# A nanobody against the strands and loops of a cupin barrel

How does a binder grip a surface where greasy side chains, exposed backbone and positive charges lie side by side? It has to cover the hydrophobic parts while offering partners to the polar groups it takes away from water. That was the problem on the Cupin 2 conserved barrel domain-containing protein from an Acidimicrobiaceae bacterium. All structures and binding effects here were computed, and none was tested by experiment.

Target sequence: MVLEPGERSPMHHHEHDYIVVVVEGDHVTVEPLEAGSKSAPVVPGHSVFLRKGGTEVAVNSGAVRYRDVQIELLDS

Starting nanobody: QVQLQESGGGLVQAGGSLRLSCAASGGTLGLNLMGWFRQAPGKEREFVAASLRAFGYTYYADSVRGRFTISRDNAKNTVYLEMNSLKPEDTAVYYCAASRFFDFYFERPSYWDFWGQGTQVTVSS

This is the structural model for those sequences.
């Protein structure tokens, strides 16, 4: 996924467990459906294991391009 | 099976401090999220604080921000809750919780995999 500063992703749903690996970026905000927004500083190489079933918008709340790689665990 | 054991609860006067501990055992590899919930009599279990294993991210309920501090010792698989400036409204059973996954819905108890038995915190006026 690639977002320029201030750019918002479409609302999207995760059908599988997945891993996010940050390739570039400095700050991201996630706006989950029917929950509070979550913000964090990020650096290249940051990775997290995320549970399926979430629906959210991602926002580049930083000053540089945000890029990640999302690895879906299809057996999940 | 992952097991969580809380300790450090007790009786304290308003304005006082307590430190809670939660030790995880039994297959603790990959506990990416650890945190605390609390439940007062007649109320639903509510989110207090969470700590993500990687990156040092912490999250707090608005009602405790600035008064409570969550910390984590990954080598001991232990999470701590430093509670300062305690109020009678903080009186509750405090539950440790953990998950193998990070989840943006972590304020909801249903998104956590493992739970402790709880420790009572009572704040007298």

Residues are numbered sequentially along each chain, without an antibody numbering scheme. The nanobody's CDR3 loop reached between target Lys38 and Arg51, while CDR2 lay near target Pro41 and His46. Each variant was built on the running best and compared with it.

## The CDR3 aromatics and the loop's base

The first variant combined F104Y and F106N. Binder Phe104 had rested against target Val30, Pro32, Lys38, Leu50 and Glu56, and Phe106 against Lys38. The calculation strongly disfavored the pair. No reliable pose emerged, so one can only suggest that added polarity suited these packing positions badly.

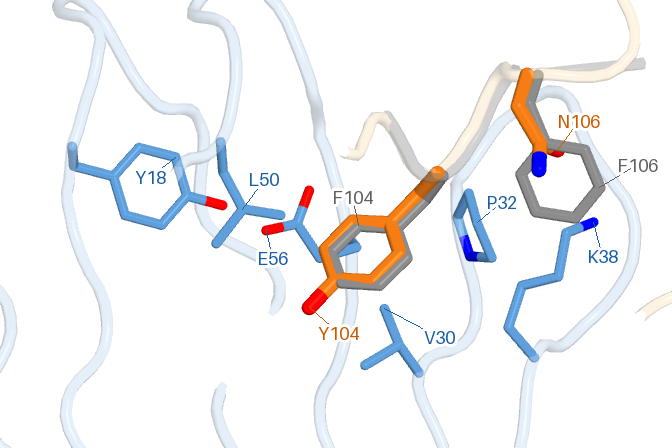
F104Y and F106N near target Val30, Pro32, Lys38 and Leu50, with old side chains gray, new ones orange and target residues blue. Here and below, any dashes link polar atoms that lie close in one sampled model; the text follows the consensus of the predictions, so the two can differ.

Y111R replaced a binder tyrosine that only grazed target Arg51. This was a much better predicted binder and became the running best. Arg111 hydrogen-bonded to Arg51 through its backbone. Such a bond needs no particular side chain, so it does not readily explain the gain.

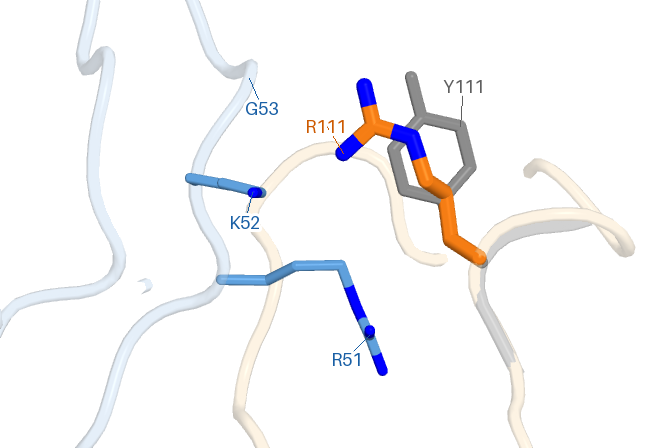
Y111R beside target Arg51, Lys52 and Gly53.

## Across CDR2 and CDR3

Next came Y57V with F104W. Binder Tyr57 had covered target Ala40 and Pro41 and hydrogen-bonded to His46 and the Pro41 backbone, while Phe104 occupied the patch around Val30 and Leu50. Together the mutations were predicted to strengthen binding, and both were carried forward.

Val57 kept the packing without the hydrogen bonds. Trp104 touched target Val30, Lys38 and Leu50, and its backbone still bonded to Lys38. Binder Ala54 and Phe55 gained contacts with target Val48 and Val42, respectively, and Tyr59 bonded to the target's Ser39 backbone. CDR2 may have settled more snugly, though neither mutation can be credited alone.

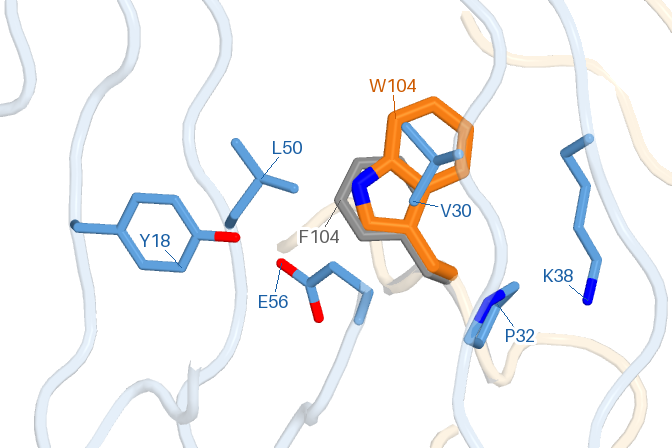
F104W among target Val30, Pro32, Lys38 and Leu50.

N32D and F101Y changed a CDR1 asparagine that brushed target Phe49 and a CDR3 ring lying against target Asp17, Phe49, Leu50 and Arg51. Predicted binding hardly moved, and the running best stood. Asp32 remained peripheral and Tyr101 kept the same neighbors, which probably left little to gain or lose.

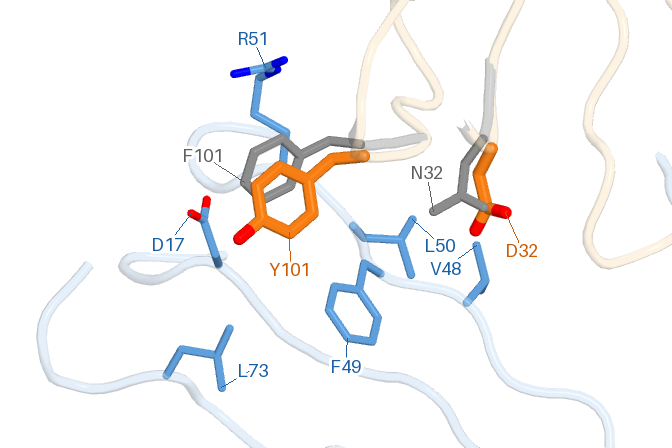
N32D and F101Y near target Asp17, Val48, Phe49 and Arg51.

In the variant with A54S and S99T, the old binder alanine had touched target Val48, and the old serine had hydrogen-bonded to Arg51. The result was a poorer predicted binder. Thr99 preserved the bond, but Ser54 left Val48 and just skimmed His46, while binder Phe55 shifted from target Val42 to Val43. A small repositioning may have been responsible.

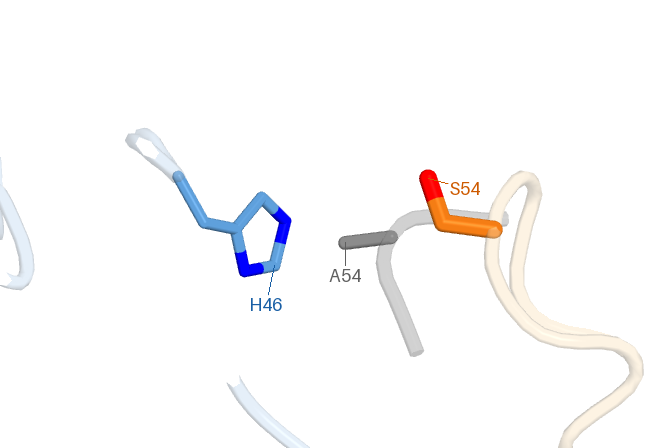
A54S near target His46, with the old binder laid onto the new pose.

V57G removed the binder side chain covering target Ala40 and Pro41. The calculation disfavored it. Glycine made no lasting contact, and binder Tyr59 lost its bond to target Ser39, suggesting that a side chain here both buries surface and steadies the neighboring strand.

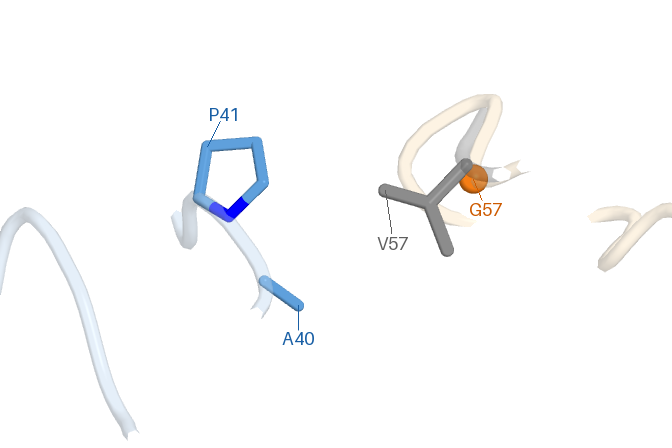
V57G opposite target Ala40 and Pro41.

F55M and F102W then altered both loops. Binder Phe55 had sat against target Val42, His46 and Val48, while Phe102 touched Val48 and paired its backbone with those of Phe49 and Arg51. This combination was predicted to weaken binding. Met55 lay along target Pro41, Val42, Val43 and His46, and Trp102 moved onto Leu50, losing the backbone bond to Arg51. Both left Val48, as did binder Ala54, and uncovering that valine plausibly hurt.

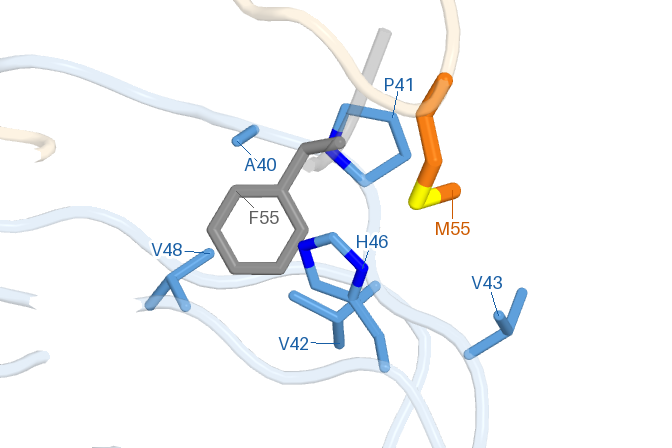
F55M beside target Pro41, Val42, Val43, His46 and Val48.

D103G and F106Q took away binder Asp103's salt bridge to target Arg51 and Phe106's ring against Lys38. The variant was a far poorer predicted binder, and modeling could not place it with confidence. Weakening the hold on both basic residues at once may have been too much.

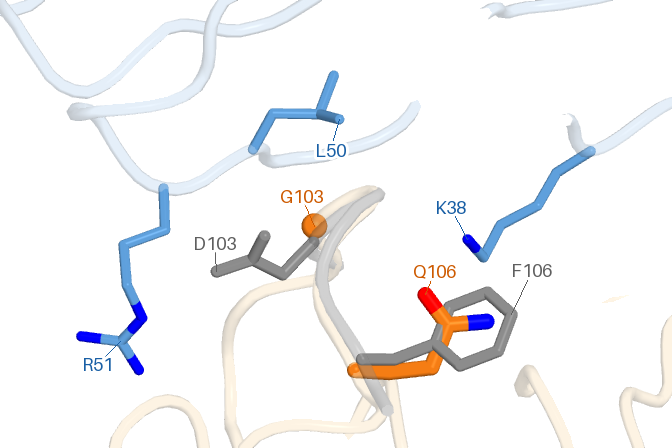
D103G and F106Q near target Lys38, Leu50 and Arg51.

F55Y added a hydroxyl to the binder ring touching target Val42, His46 and Val48. The calculation had no real preference, so Phe55 stayed. Tyrosine let go of Val42 but held His46 and Val48, apparently enough to do the same job.

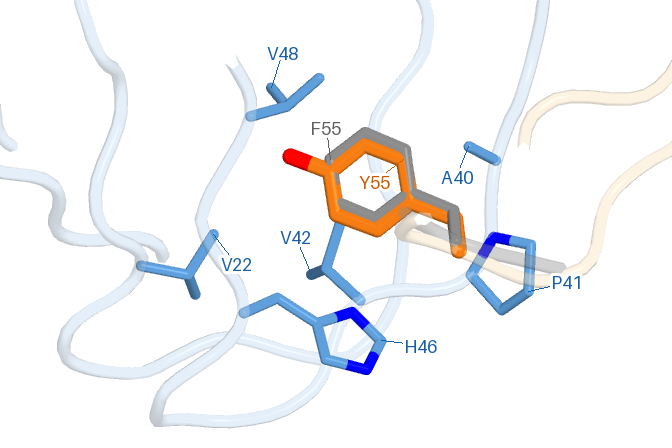
F55Y near target Val42, His46 and Val48.

## Around target Arg51 and the adjoining strand

S99R and F101W enlarged the binder serine bonded to target Arg51 and the ring spanning Asp17, Phe49, Leu50 and Arg51. They were predicted to weaken binding greatly. Arg99 put a positive charge close to Arg51, Trp101 lost Leu50, and CDR2 gave up several contacts. Both crowding and repulsion could have contributed.

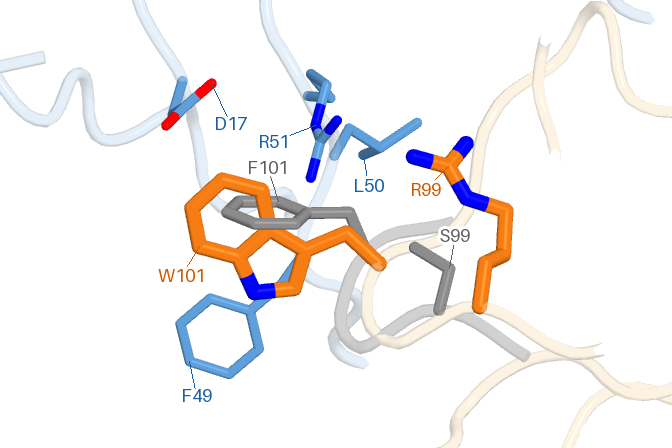
S99R and F101W around target Asp17, Phe49, Leu50 and Arg51.

Y59V and F101V shrank two binder aromatics: Tyr59, which leaned on target Lys38 and bonded to the Ser39 backbone, and Phe101, which reached across to Asp17. The pair was disfavored by the calculation. Val59 had no steady partner, and Val101 lost Asp17 while retaining its other neighbors. The valines were probably too short.

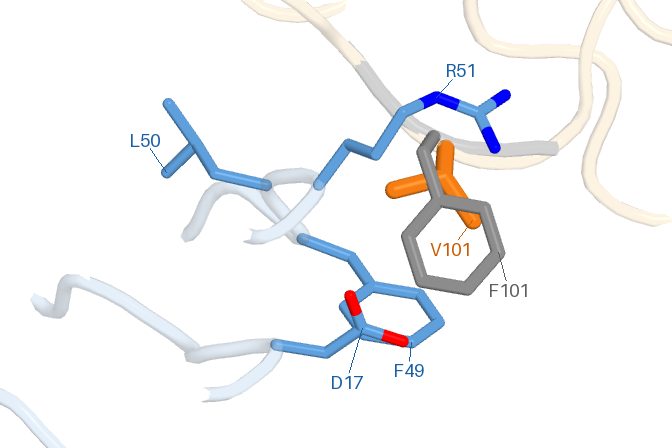
F101V opposite target Asp17, Phe49, Leu50 and Arg51.

A54S returned alone, again replacing the binder methyl group against target Val48. Predicted binding was essentially unchanged, and alanine was retained. This time Ser54 stayed on Val48 and added hydrogen bonds with target His46 and Ser47, perhaps merely replacing bonds to water. The earlier loss therefore seemed to come from S99T or the combination.

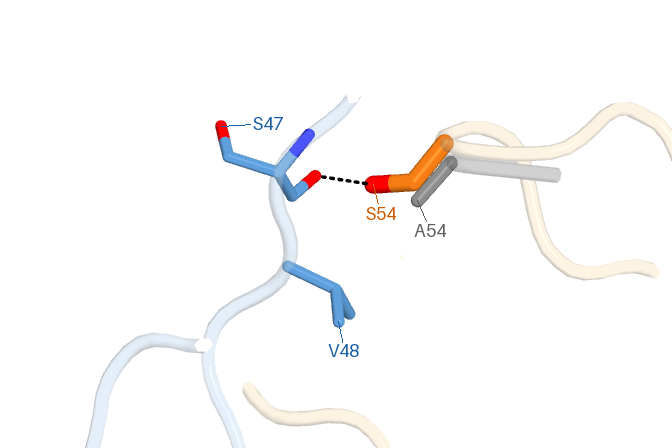
A54S beside target Ser47 and Val48.

F101Y was also tried alone, on the binder ring over target Asp17, Phe49, Leu50 and Arg51. It proved a comparable predicted binder and was not adopted. Tyr101 lost Asp17 but kept the rest, so the hydroxyl appeared tolerable without being useful.

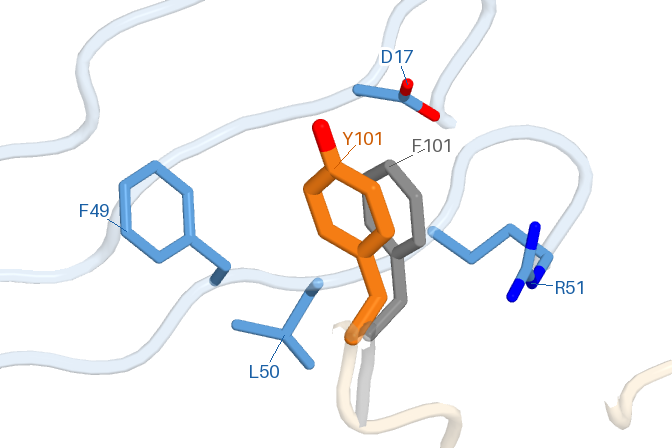
F101Y against target Asp17, Phe49, Leu50 and Arg51.

S99E was paired with F106W, changing the binder's serine partner for target Arg51 and its ring on Lys38. The calculation disfavored this heavily. Glu99 did form a salt bridge to Arg51, and Trp106 still met Lys38, but binder Ala54, Tyr59 and Tyr105 each lost a contact. The larger side chains may have displaced the binder, outweighing the added attraction.

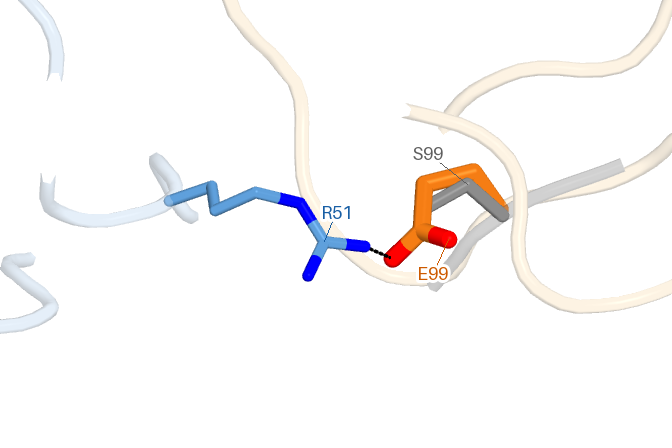
S99E next to target Arg51.

R111L and D113N neutralized two binder residues that held target Arg51, by a backbone hydrogen bond and a salt bridge, respectively. A much poorer predicted binder resulted. Leu111 kept the backbone bond, Asn113 offered only a hydrogen bond, and binder Ser99 lost its bond to Arg51. The network around that arginine seemed to loosen, though either mutation could have caused it.

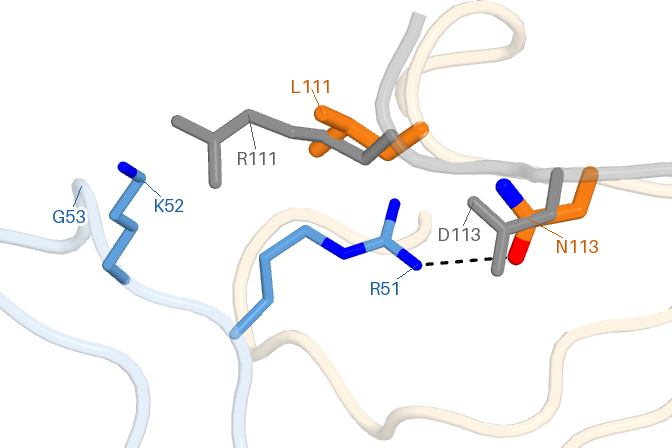
R111L and D113N near target Arg51, Lys52 and Gly53.

S99N and D103E lengthened two other binder partners of target Arg51, the hydrogen-bonding serine and the salt-bridging aspartate. These were predicted to weaken binding. Asn99 still bonded, but Glu103 scarcely reached Arg51, and CDR2 contacts with target Val42 and Val48 disappeared. Keeping the charge was apparently insufficient without the geometry.

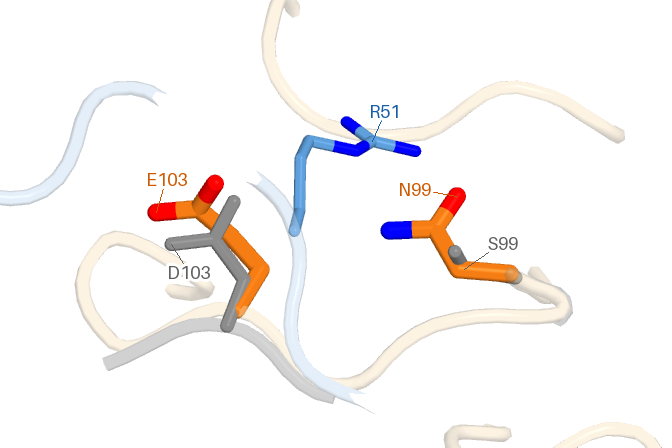
S99N and D103E around target Arg51.

## The target's loop at Leu33

Y105W came with R111Y, which restored the original tyrosine. Binder Tyr105 had nestled against target Pro32, Leu33, Ala35 and Gly54, bonding to the backbones of Leu33 and Thr55, while Arg111's backbone bonded to Arg51. The variant was strongly disfavored by the calculation.

Trp105 lost both hydrogen bonds, and binder Phe102 lost its backbone bond to Arg51. Tyr111 made the same backbone bond as arginine, so that bond could not explain arginine's earlier advantage. Because the reversion undid a large gain, the cost of Trp105 alone remained uncertain.

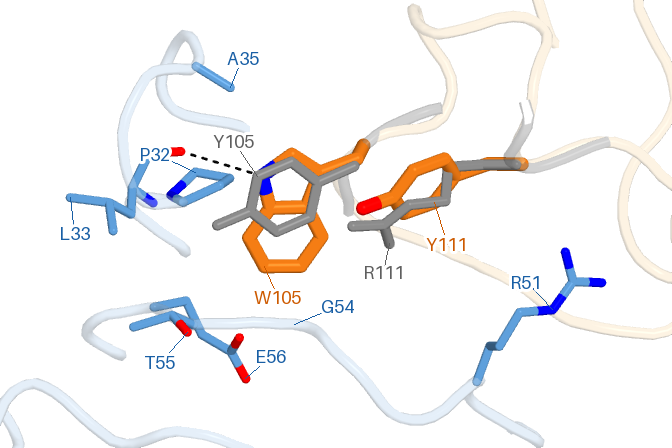
Y105W and R111Y near target Pro32, Leu33, Arg51 and Thr55.

## What the target asks of a binder

The overall best carried Y57V, F104W and Y111R. It was a far better predicted binder than the start, with a confidently modeled interface.

Final nanobody: QVQLQESGGGLVQAGGSLRLSCAASGGTLGLNLMGWFRQAPGKEREFVAASLRAFGVTYYADSVRGRFTISRDNAKNTVYLEMNSLKPEDTAVYYCAASRFFDWYFERPSRWDFWGQGTQVTVSS

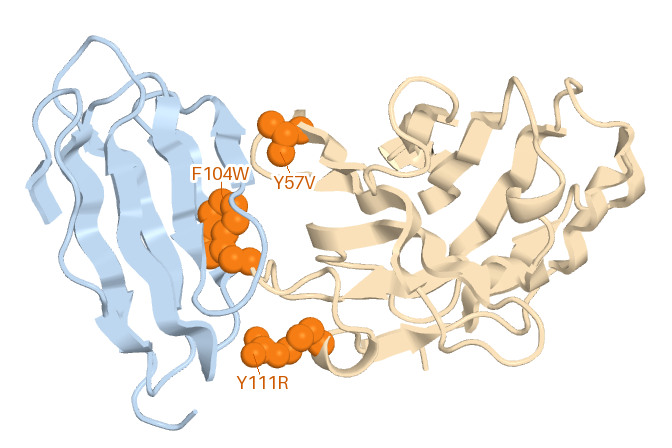
The final complex, with the target pale blue, the binder pale orange and the side chains that differ from the start as orange spheres.

The predictions favor surrounding target Arg51 with short polar binder residues, Ser99, Asp103 and Asp113, while Phe102 pairs with the target backbone. They favor arginine at binder position 111, for reasons the contacts leave unclear. Elsewhere in CDR3 they favor aromatics: phenylalanine or tyrosine at 101, Trp104 over target Val30 and Leu50, Tyr105 bonded to the target backbone, and Phe106 against Lys38, which binder Glu107 also holds by a salt bridge.

In CDR2, the preferred pattern is alanine or serine at 54, phenylalanine or tyrosine at 55, a compact hydrophobe at 57 and tyrosine at 59. The calculations argue against glycine at 57. With less certainty, since these mutations came in pairs, they also discourage enlarging position 99, removing or lengthening the acids that hold Arg51, and replacing Phe106 with a polar side chain.